# Designing a minibinder against a bacterial cytochrome C biogenesis protein

The target is a bacterial cytochrome C biogenesis protein.

Target sequence: MHFNRFKIEVYIPYNFTDKIRELLNSTGVGKVGNYDNCVCVSEVKGVFRPLEGSNPYLGLENKLCEVLENKVEAICNKEDLKMVIEQIKNIHPYDEPLINIIPLIDLEEL

Starting binder, 63 residues: QTLYERIAELIEENDDKGLGVSVELEDDGDIVLIMPGFDAEDEDFREFMRELRELVREAEASQ

The two are predicted to dock like this:
């Protein structure tokens, strides 16, 4: 099965939401028909515990941390995917950002 | 003074900076750090996190 489009999900601190959306739009991500800047944004509670050997900017080693973040979702064409992910990583504040890539089935194939 | 109380005290001392940080103590004694509105590029937040980490290291080293 070959996929032409992918959903990108990226988790970010609140203050990076506009920056990520603008970056995505600059690459053509979020253009749907006659609309641009098309993203879905949802508020999420991030939960994590930095382990020994981590070098965290955020949280405390071996303590559970809760952080309020945004999940930004957008649709990206296969040919742009690698470039877009690299640019997201370049501006993301975390050294290990959570980025999910989900293949999409075209509606015509249903 | 418990680690939880020391952390809570540090948070209170920085309350005027609007860092969006709190701490909870769970029933089993575990500490949960809660950051509902942090700004990763805020210098006051970064300085607070450095102080917090040092406080925890000192408390745990004295055990």
């Amino acid at each position: 099965m070959h996929f032409n489009r992918f959903k990108i999900e990226v988790y970010i601190p609140y203050n990076f939401t506009d920056k990520i959306r603008e970056l995505l739009n600059s690459t053509g991500v979020g253009k749907v028909g006659n609309y641009d800047n098309c993203v879905c944004v949802s508020e999420v509670k991030g939960v994590f515990r930095p382990l020994e050997g981590s070098n965290p900017y955020l949280g405390l080693e071996n303590k559970l941390c809760e952080v309020l973040e945004n999940k930004v979702e957008a649709i990206c064409n296969k040919e742009d995917l690698k470039m877009v992910i690299e640019q997201i990583k370049n501006i993301h504040p975390y050294d290990e950002p959570l980025i999910n890539i989900i293949p999409l089935i075209d509606l015509e194939e249903l | 003074q418990t680690l939880y109380e020391r952390i809570a005290e540090l948070i209170e001392e920085n309350d005027d900076k609007g860092l969006g940080v709190s701490v909870e103590l769970e029933d089993d004694g575990d500490i949960v750090l809660i950051m509902p509105g942090f700004d990763a590029e805020d210098e006051d937040f970064r300085e607070f996190m450095r102080e917090l980490r040092e406080l925890v290291r000192e408390a745990e080293a004295s055990q």

All structures and outcomes here reflect a computer model's view of the interface, and none comes from a lab measurement.

## The binder's second strand and its surroundings

Trial 1 makes I34H in the binder's second strand and L52V in its second helix, and predicted binding is reduced. Neither this variant nor the start can be placed reliably on the target, so there are no contacts to explain the difference. The start remains the incumbent, the best design so far and the one on which the next trial builds.

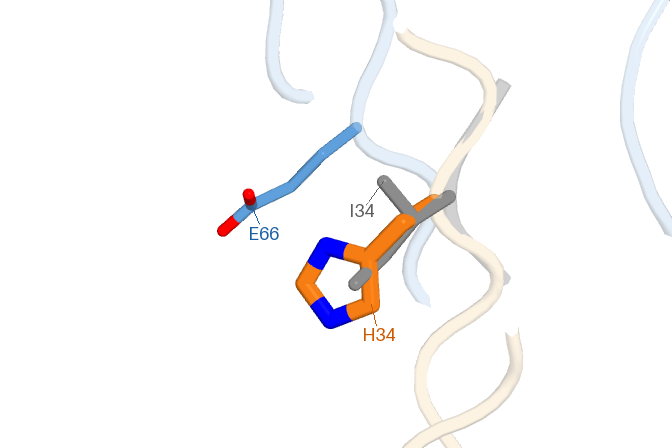
I34H beside target E66, with the old side chain in gray, the new one in orange and the target in blue. The close-ups each come from a single predicted structure, whose polar contacts are dashed; some don't hold up in repeat predictions, and the text doesn't count them.

Trial 2 combines L33I in the second strand, E41D in the loop that follows it, and R46I and R53G in the second helix. The variant is predicted to bind worse and is dropped. Its position on the target is again uncertain. Glycine tends to destabilize helices, which makes R53G a suspect, but any of the four could be responsible.

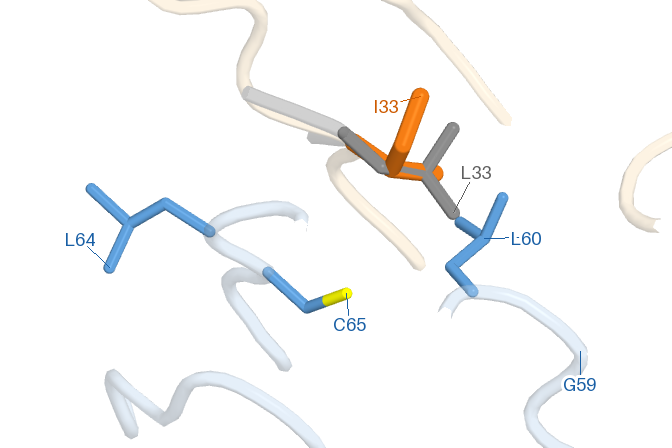
L33I with target G59, L60, L64 and C65.

Trial 3 puts tryptophans in the strand and loop, P36W and E41W, and predicted binding is essentially unchanged. Tryptophan offers a large surface to bury, yet no well-defined complex emerges. The incumbent stays.

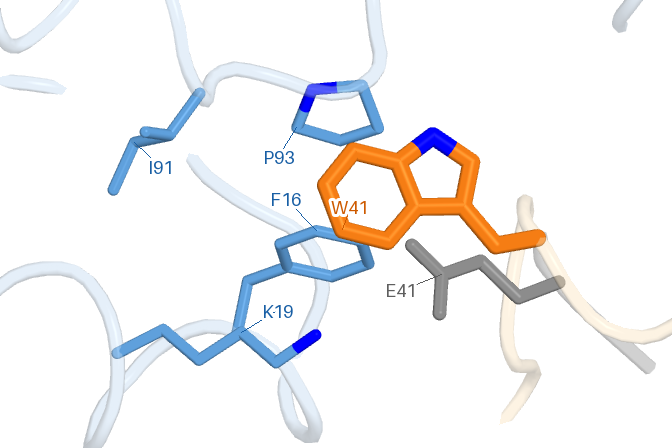
E41W with target F16, K19, I91 and P93.

Trial 4 makes I34N alone, which is predicted to diminish binding and is not kept. There is still no dependable interface to inspect. Isoleucine branches close to the backbone and suits a strand much better than asparagine does, so the cost may lie in the binder's own structure.

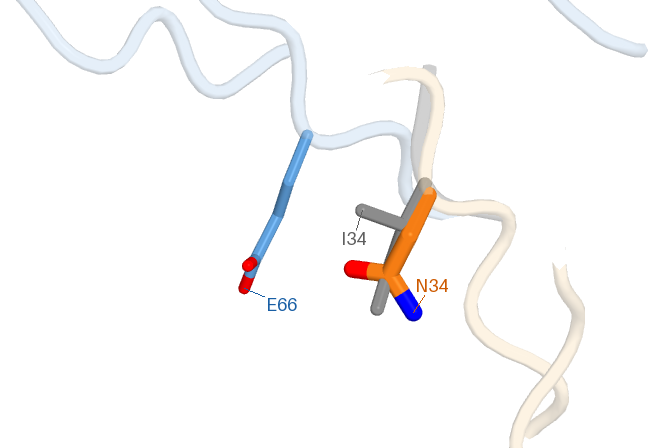
I34N beside target E66.

Trial 5 introduces F38Y and D39Y in the loop, and computed binding holds about level. Adding a hydroxyl to one ring and replacing a charge with another ring leaves the binder's placement unresolved. Neither mutation goes forward.

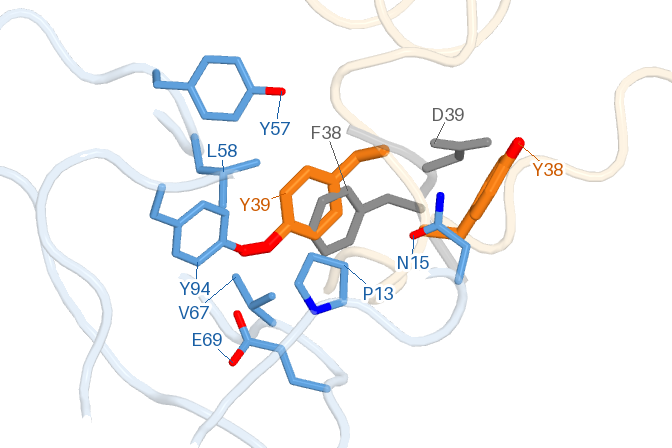
F38Y and D39Y with target residues including P13, N15, Y57, L58 and V67.

Trial 6 makes P36E at the end of the second strand, and predicted affinity rises. The binder now takes a definite position, with E36 resting against target L68. Proline lacks a backbone NH and restricts the shape of a strand, so removing it may help this segment lie along the target. That is probably not the whole reason, since P36W, alongside E41W, also removes it and brings no gain. P36E is carried forward in the new incumbent.

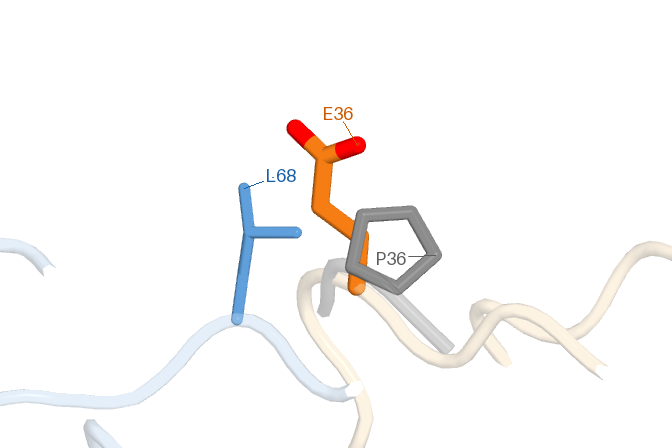
P36E beside target L68.

## The second helix and the neighboring strand

Trial 7 makes I7L in the first helix, L25Q and E26L in the first strand, and M49L in the second helix. Predicted binding is about the same, so none is retained. Binder positions 7, 25 and 26 have no consistent contact with the target in either design. Position 49 shifts from target G59 to L58. Binder A40 gains contact with target P93 and binder R53 bonds to the backbone of target G59, while binder L52 and V56 leave target L60. These gains and losses may cancel.

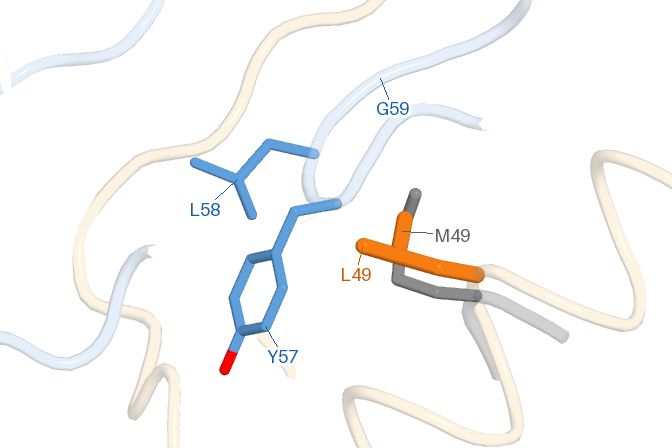
M49L with target Y57, L58 and G59.

Trial 8 brings together L3W in the first helix, I31V and I34N in the second strand, and R46M in the second helix. Computed binding goes down sharply, and the set is discarded. The original residues only graze the target, at its K63, L64, E66 and Y57, yet the variant loses its defined placement altogether. I34N is already unfavorable alone, though its share here is unknown. Residues with little target contact may still matter by holding the binder in shape.

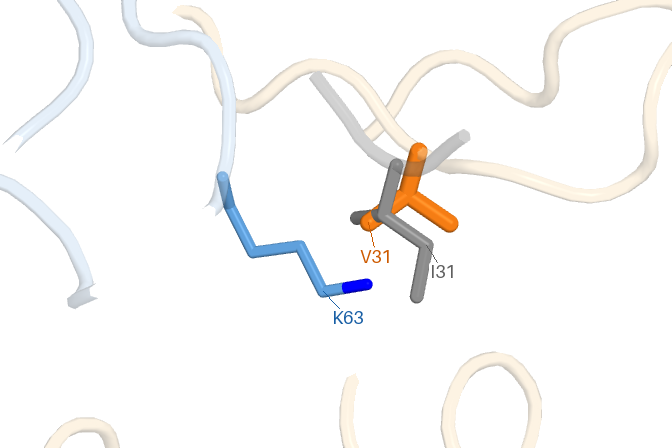
I31V beside target K63.

Trial 9 replaces glutamates in the strand and loop, E36H and E41L, and is predicted to bind worse. H36 keeps target L68 and also reaches target Y14. Binder E41 lies against target F16 and forms a salt bridge, a pairing of opposite charges, with target K19; L41 trades these for target P93. Binder R53 also stops leaning on target P56. The lost charge pair may outweigh the new packing, but the mutations are not tested separately. Both glutamates stay.

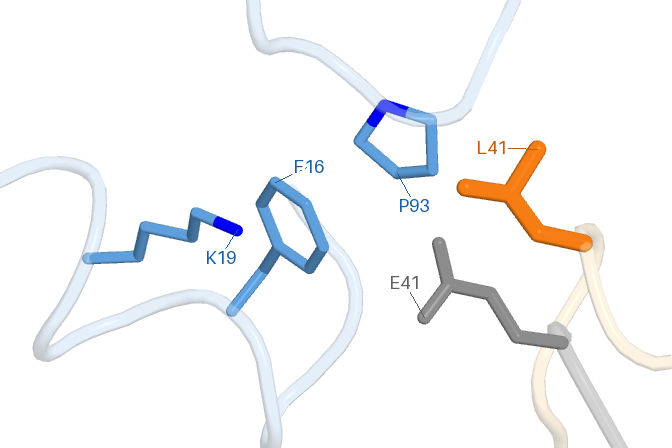
E41L with target F16, K19 and P93.

Trial 10 pairs M35F in the strand with R46V, L52V and R53W in the helix, and predicted affinity falls steeply. In the incumbent, M35 nestles against target L58 and V67 while its backbone hydrogen-bonds to target E66 and L68. Binder L52 and R53 cover target L60, R53 also bonds to the backbone of target P56, and R46 skims target Y57. The variant has no reliable placement and is rejected. Bulky rings may fit poorly where flexible side chains sat, though no single mutation can be blamed.

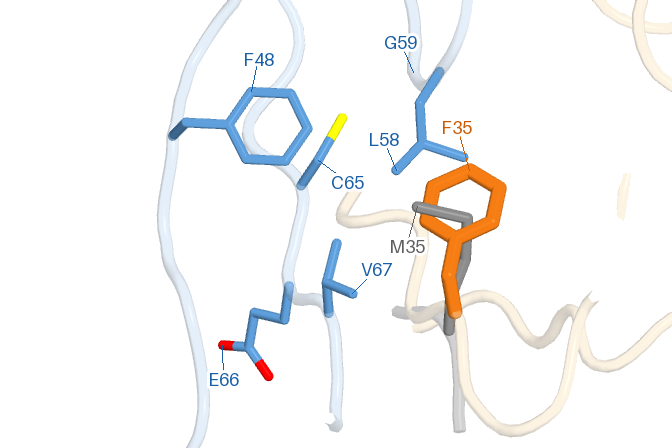
M35F with target F48, L58, G59, C65, E66 and V67.

Trial 11 makes R46Y and E60N in the second helix, with no appreciable change in predicted binding. Y46 settles against target Y57, which the arginine only brushes, while N60 gives up the salt bridge to target K63. Binder D30 takes over that lysine, and binder A40 meets target P93. This exchange of partners may explain the even result, and the incumbent stands.

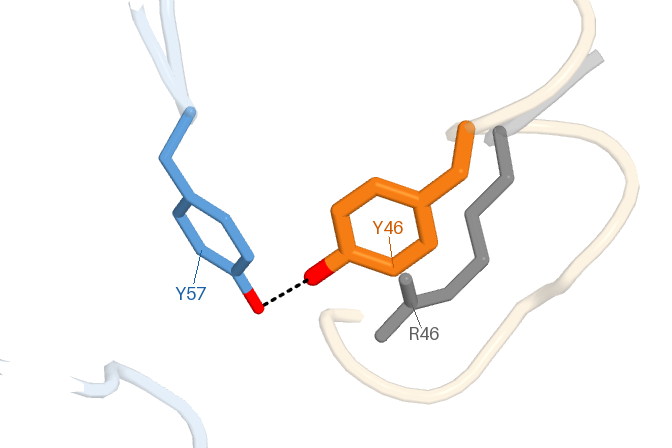
R46Y beside target Y57.

## The loop and the residues that flank it

Trial 12 makes F38P in the loop and R53Q in the helix, and the pair is predicted to boost binding. F38 touches target P13, L58 and V67, whereas P38 keeps only V67. Next door, however, binder G37 gains a backbone hydrogen bond with target L68. Q53 loses the arginine's packing on target P56 and L60 but bonds to the backbone of target G59 as well as P56. Proline may shape the loop so that the strand pairing extends, and the shorter glutamine may suit the target's backbone here. Both enter the incumbent, with the credit shared.

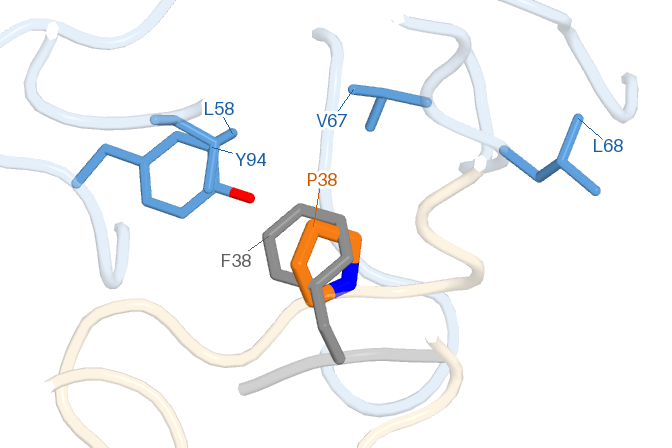
F38P, with the old binder laid onto the new pose, near target L58, V67, L68 and Y94.

Trial 13 tests M35H alone in the strand, and predicted binding is reduced. Histidine preserves the backbone pairing at this position and the contacts with target L58 and V67, and adds a hydrogen bond to the backbone of target G59. Binder D42 and F45 also gain target Y57, and binder M49 gains target L58. However, binder positions 33 and 35 lose target C65, and E36 and G37 lose their hold on target L68. A flexible, nonpolar chain seems to fit this site better than a rigid, polar ring, so M35 stays.

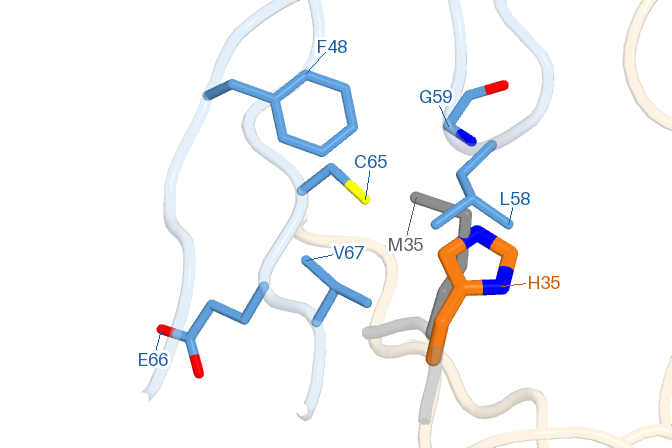
M35H with target F48, L58, G59, C65, E66 and V67.

Trial 14 changes adjacent loop residues, A40P and E41Q, and computed binding goes up. P40 forfeits alanine's backbone hydrogen bond to target Y57, but still lies against target Y57 and Y94 and adds P93. Q41 sits against target F16 and P93, where E41 in the incumbent only grazes P93. Binder P38 also reaches target L58, and binder D30 pairs with target K63. A stiffer, less charged loop plausibly suits this patch of ring-shaped side chains. Both mutations are carried forward.

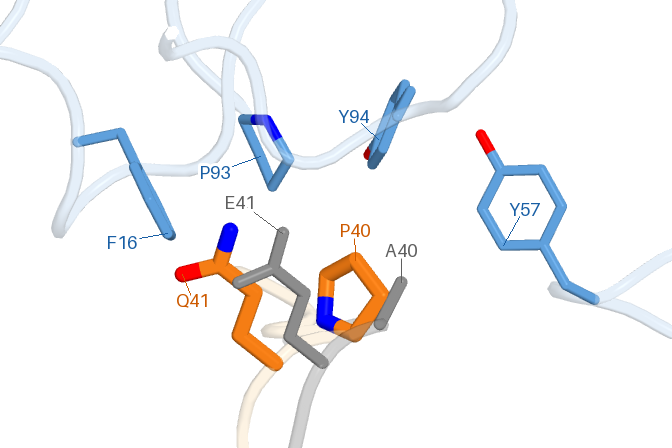
A40P and E41Q with target F16, Y57, P93 and Y94.

Trial 15 combines E26D in the first strand, G37N in the loop, and R50A and E60D in the second helix. The variant is predicted to bind better and becomes the incumbent. N37 keeps the backbone bond to target L68, and its new side chain lies against target Y14 and N15, hydrogen-bonding to their backbones and to the N15 side chain. Binder M35 gains target F48 and G59, although binder D30 loses target K63 and binder P40 loses target P93. D60 preserves its position's salt bridge to K63, while D26 and A50 make no lasting contact. G37N is the likeliest contributor, but it is not isolated.

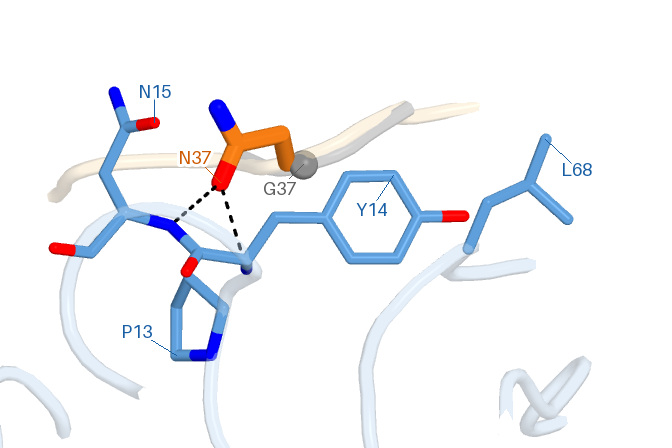
G37N with target P13, Y14, N15 and L68.

## Side chains along the strand and helix

Trial 16 makes L33W, I34H and M35K in the strand and D39F in the loop, and predicted binding is greatly reduced. The backbone pairing survives, but K35 keeps only target L58 from methionine's packing partners, and W33 exchanges target L60 for C65. Positions 34 and 39 keep their neighbors. Binder N37 loosens from target N15 and Q41 leaves target P93, while some packing appears elsewhere. Putting lysine's charge in a largely nonpolar site is a plausible cost, and all four mutations are dropped.

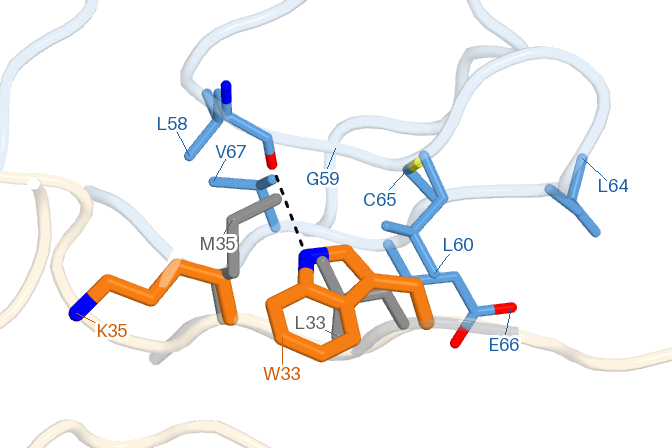
M35K and L33W with target residues including L58, G59, L60, C65 and V67.

Trial 17 makes E47A and A50S in the second helix, and predicted affinity stays about where it is. Neither position engages the target steadily before or after, which fits the neutral result. The incumbent is unchanged.

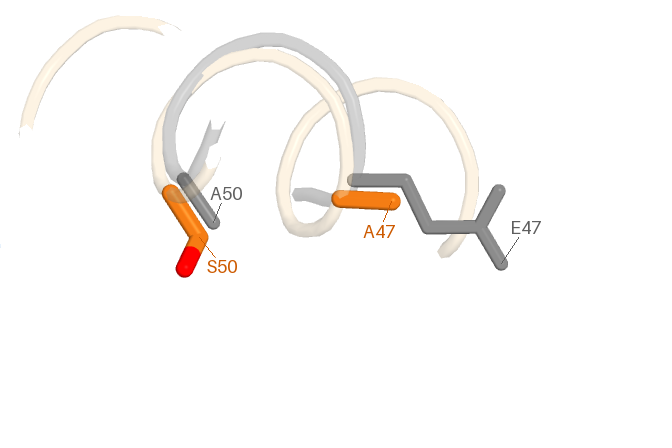
E47A and A50S, with no target residue near enough to be drawn.

Trial 18 makes L33H and E36K in the strand, and the variant is predicted to bind far worse. H33 retains leucine's partners and adds target C65, K36 retains target L68 and adds Y14, and binder V32 loses target L64. These modest shifts do not explain so large a drop. Burying a polar ring at 33 or reversing the charge at 36 could contribute. Neither mutation is kept.

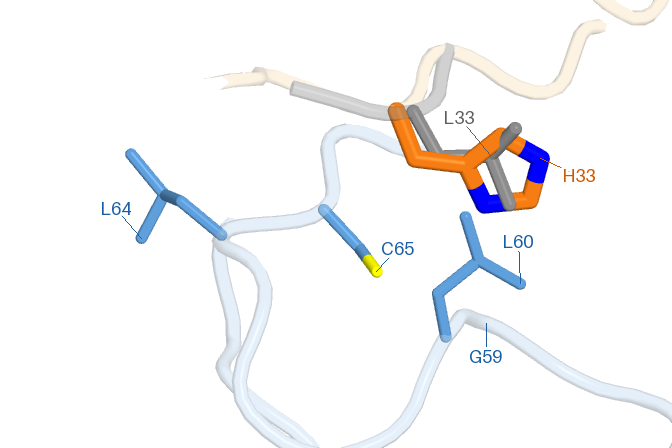
L33H with target G59, L60, L64 and C65.

Trial 19 makes I34R in the strand and D39Y in the loop, and computed binding goes down by a wide margin. R34 forms a salt bridge with target E66, which isoleucine hardly reaches, Y39 stays on target F16, and binder L33 gains target C65. Meanwhile binder M35 loses target F48 and G59, and binder N37 loses its bond to the backbone of target N15. The new charge pair may come at the expense of the fit nearby, so an attractive contact needs to be weighed against the whole interface. The incumbent stays.

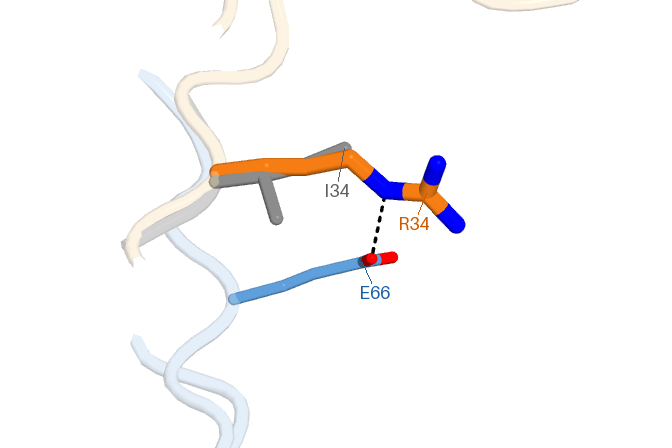
I34R beside target E66.

## The whole interface

The best design overall comes from trial 15 and is predicted to bind far better than the start, with a confidently modelled interface. It carries E26D, P36E, G37N, F38P, A40P, E41Q, R50A, R53Q and E60D.

Final binder: QTLYERIAELIEENDDKGLGVSVELDDDGDIVLIMENPDPQDEDFREFMAELQELVREADASQ

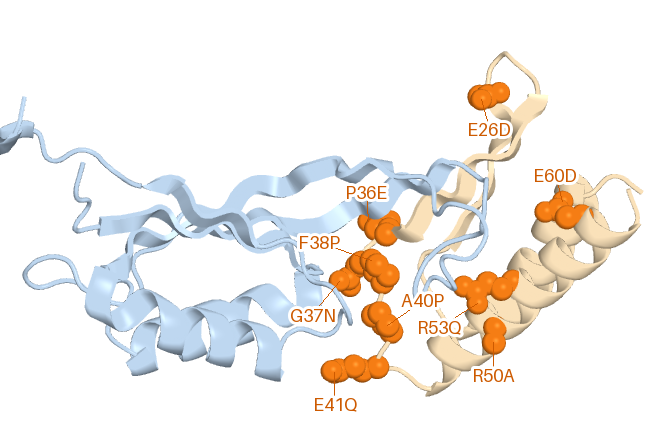
The final complex, with the target in pale blue, the binder in pale orange and side chains that differ from the start as orange spheres.

The predictions favor a binder strand that pairs with the backbone of target L64, E66 and L68 through binder positions 33, 35 and 37. Along it they favor nonpolar side chains: V32 against target L64 and E66, L33 against target G59 and L60, and flexible M35 among target F48, L58, G59, C65 and V67. Single mutations support methionine over histidine at 35, glutamate over proline at 36, and isoleucine over asparagine at 34.

In the binder's loop, the favored combination is asparagine at 37 to bond with target Y14 and N15, prolines at 38 and 40 against the target's Y57, L58 and Y94 patch, and neutral glutamine at 41. On the helix, nonpolar F45, M49, L52 and V56 cover target L58 to L60, Q53 bonds to the target's backbone, and an acidic residue at 60 meets target K63. These preferences rest on grouped mutations and modelled contacts, so they are less certain individually.

The predictions disfavor rings or charge at binder positions 33 and 35, replacement of I34, and histidine or lysine at 36, although most of these are tested only in combination. They give no reason to add a salt bridge or extra packing if it disturbs the fit around the binder's M35 and N37.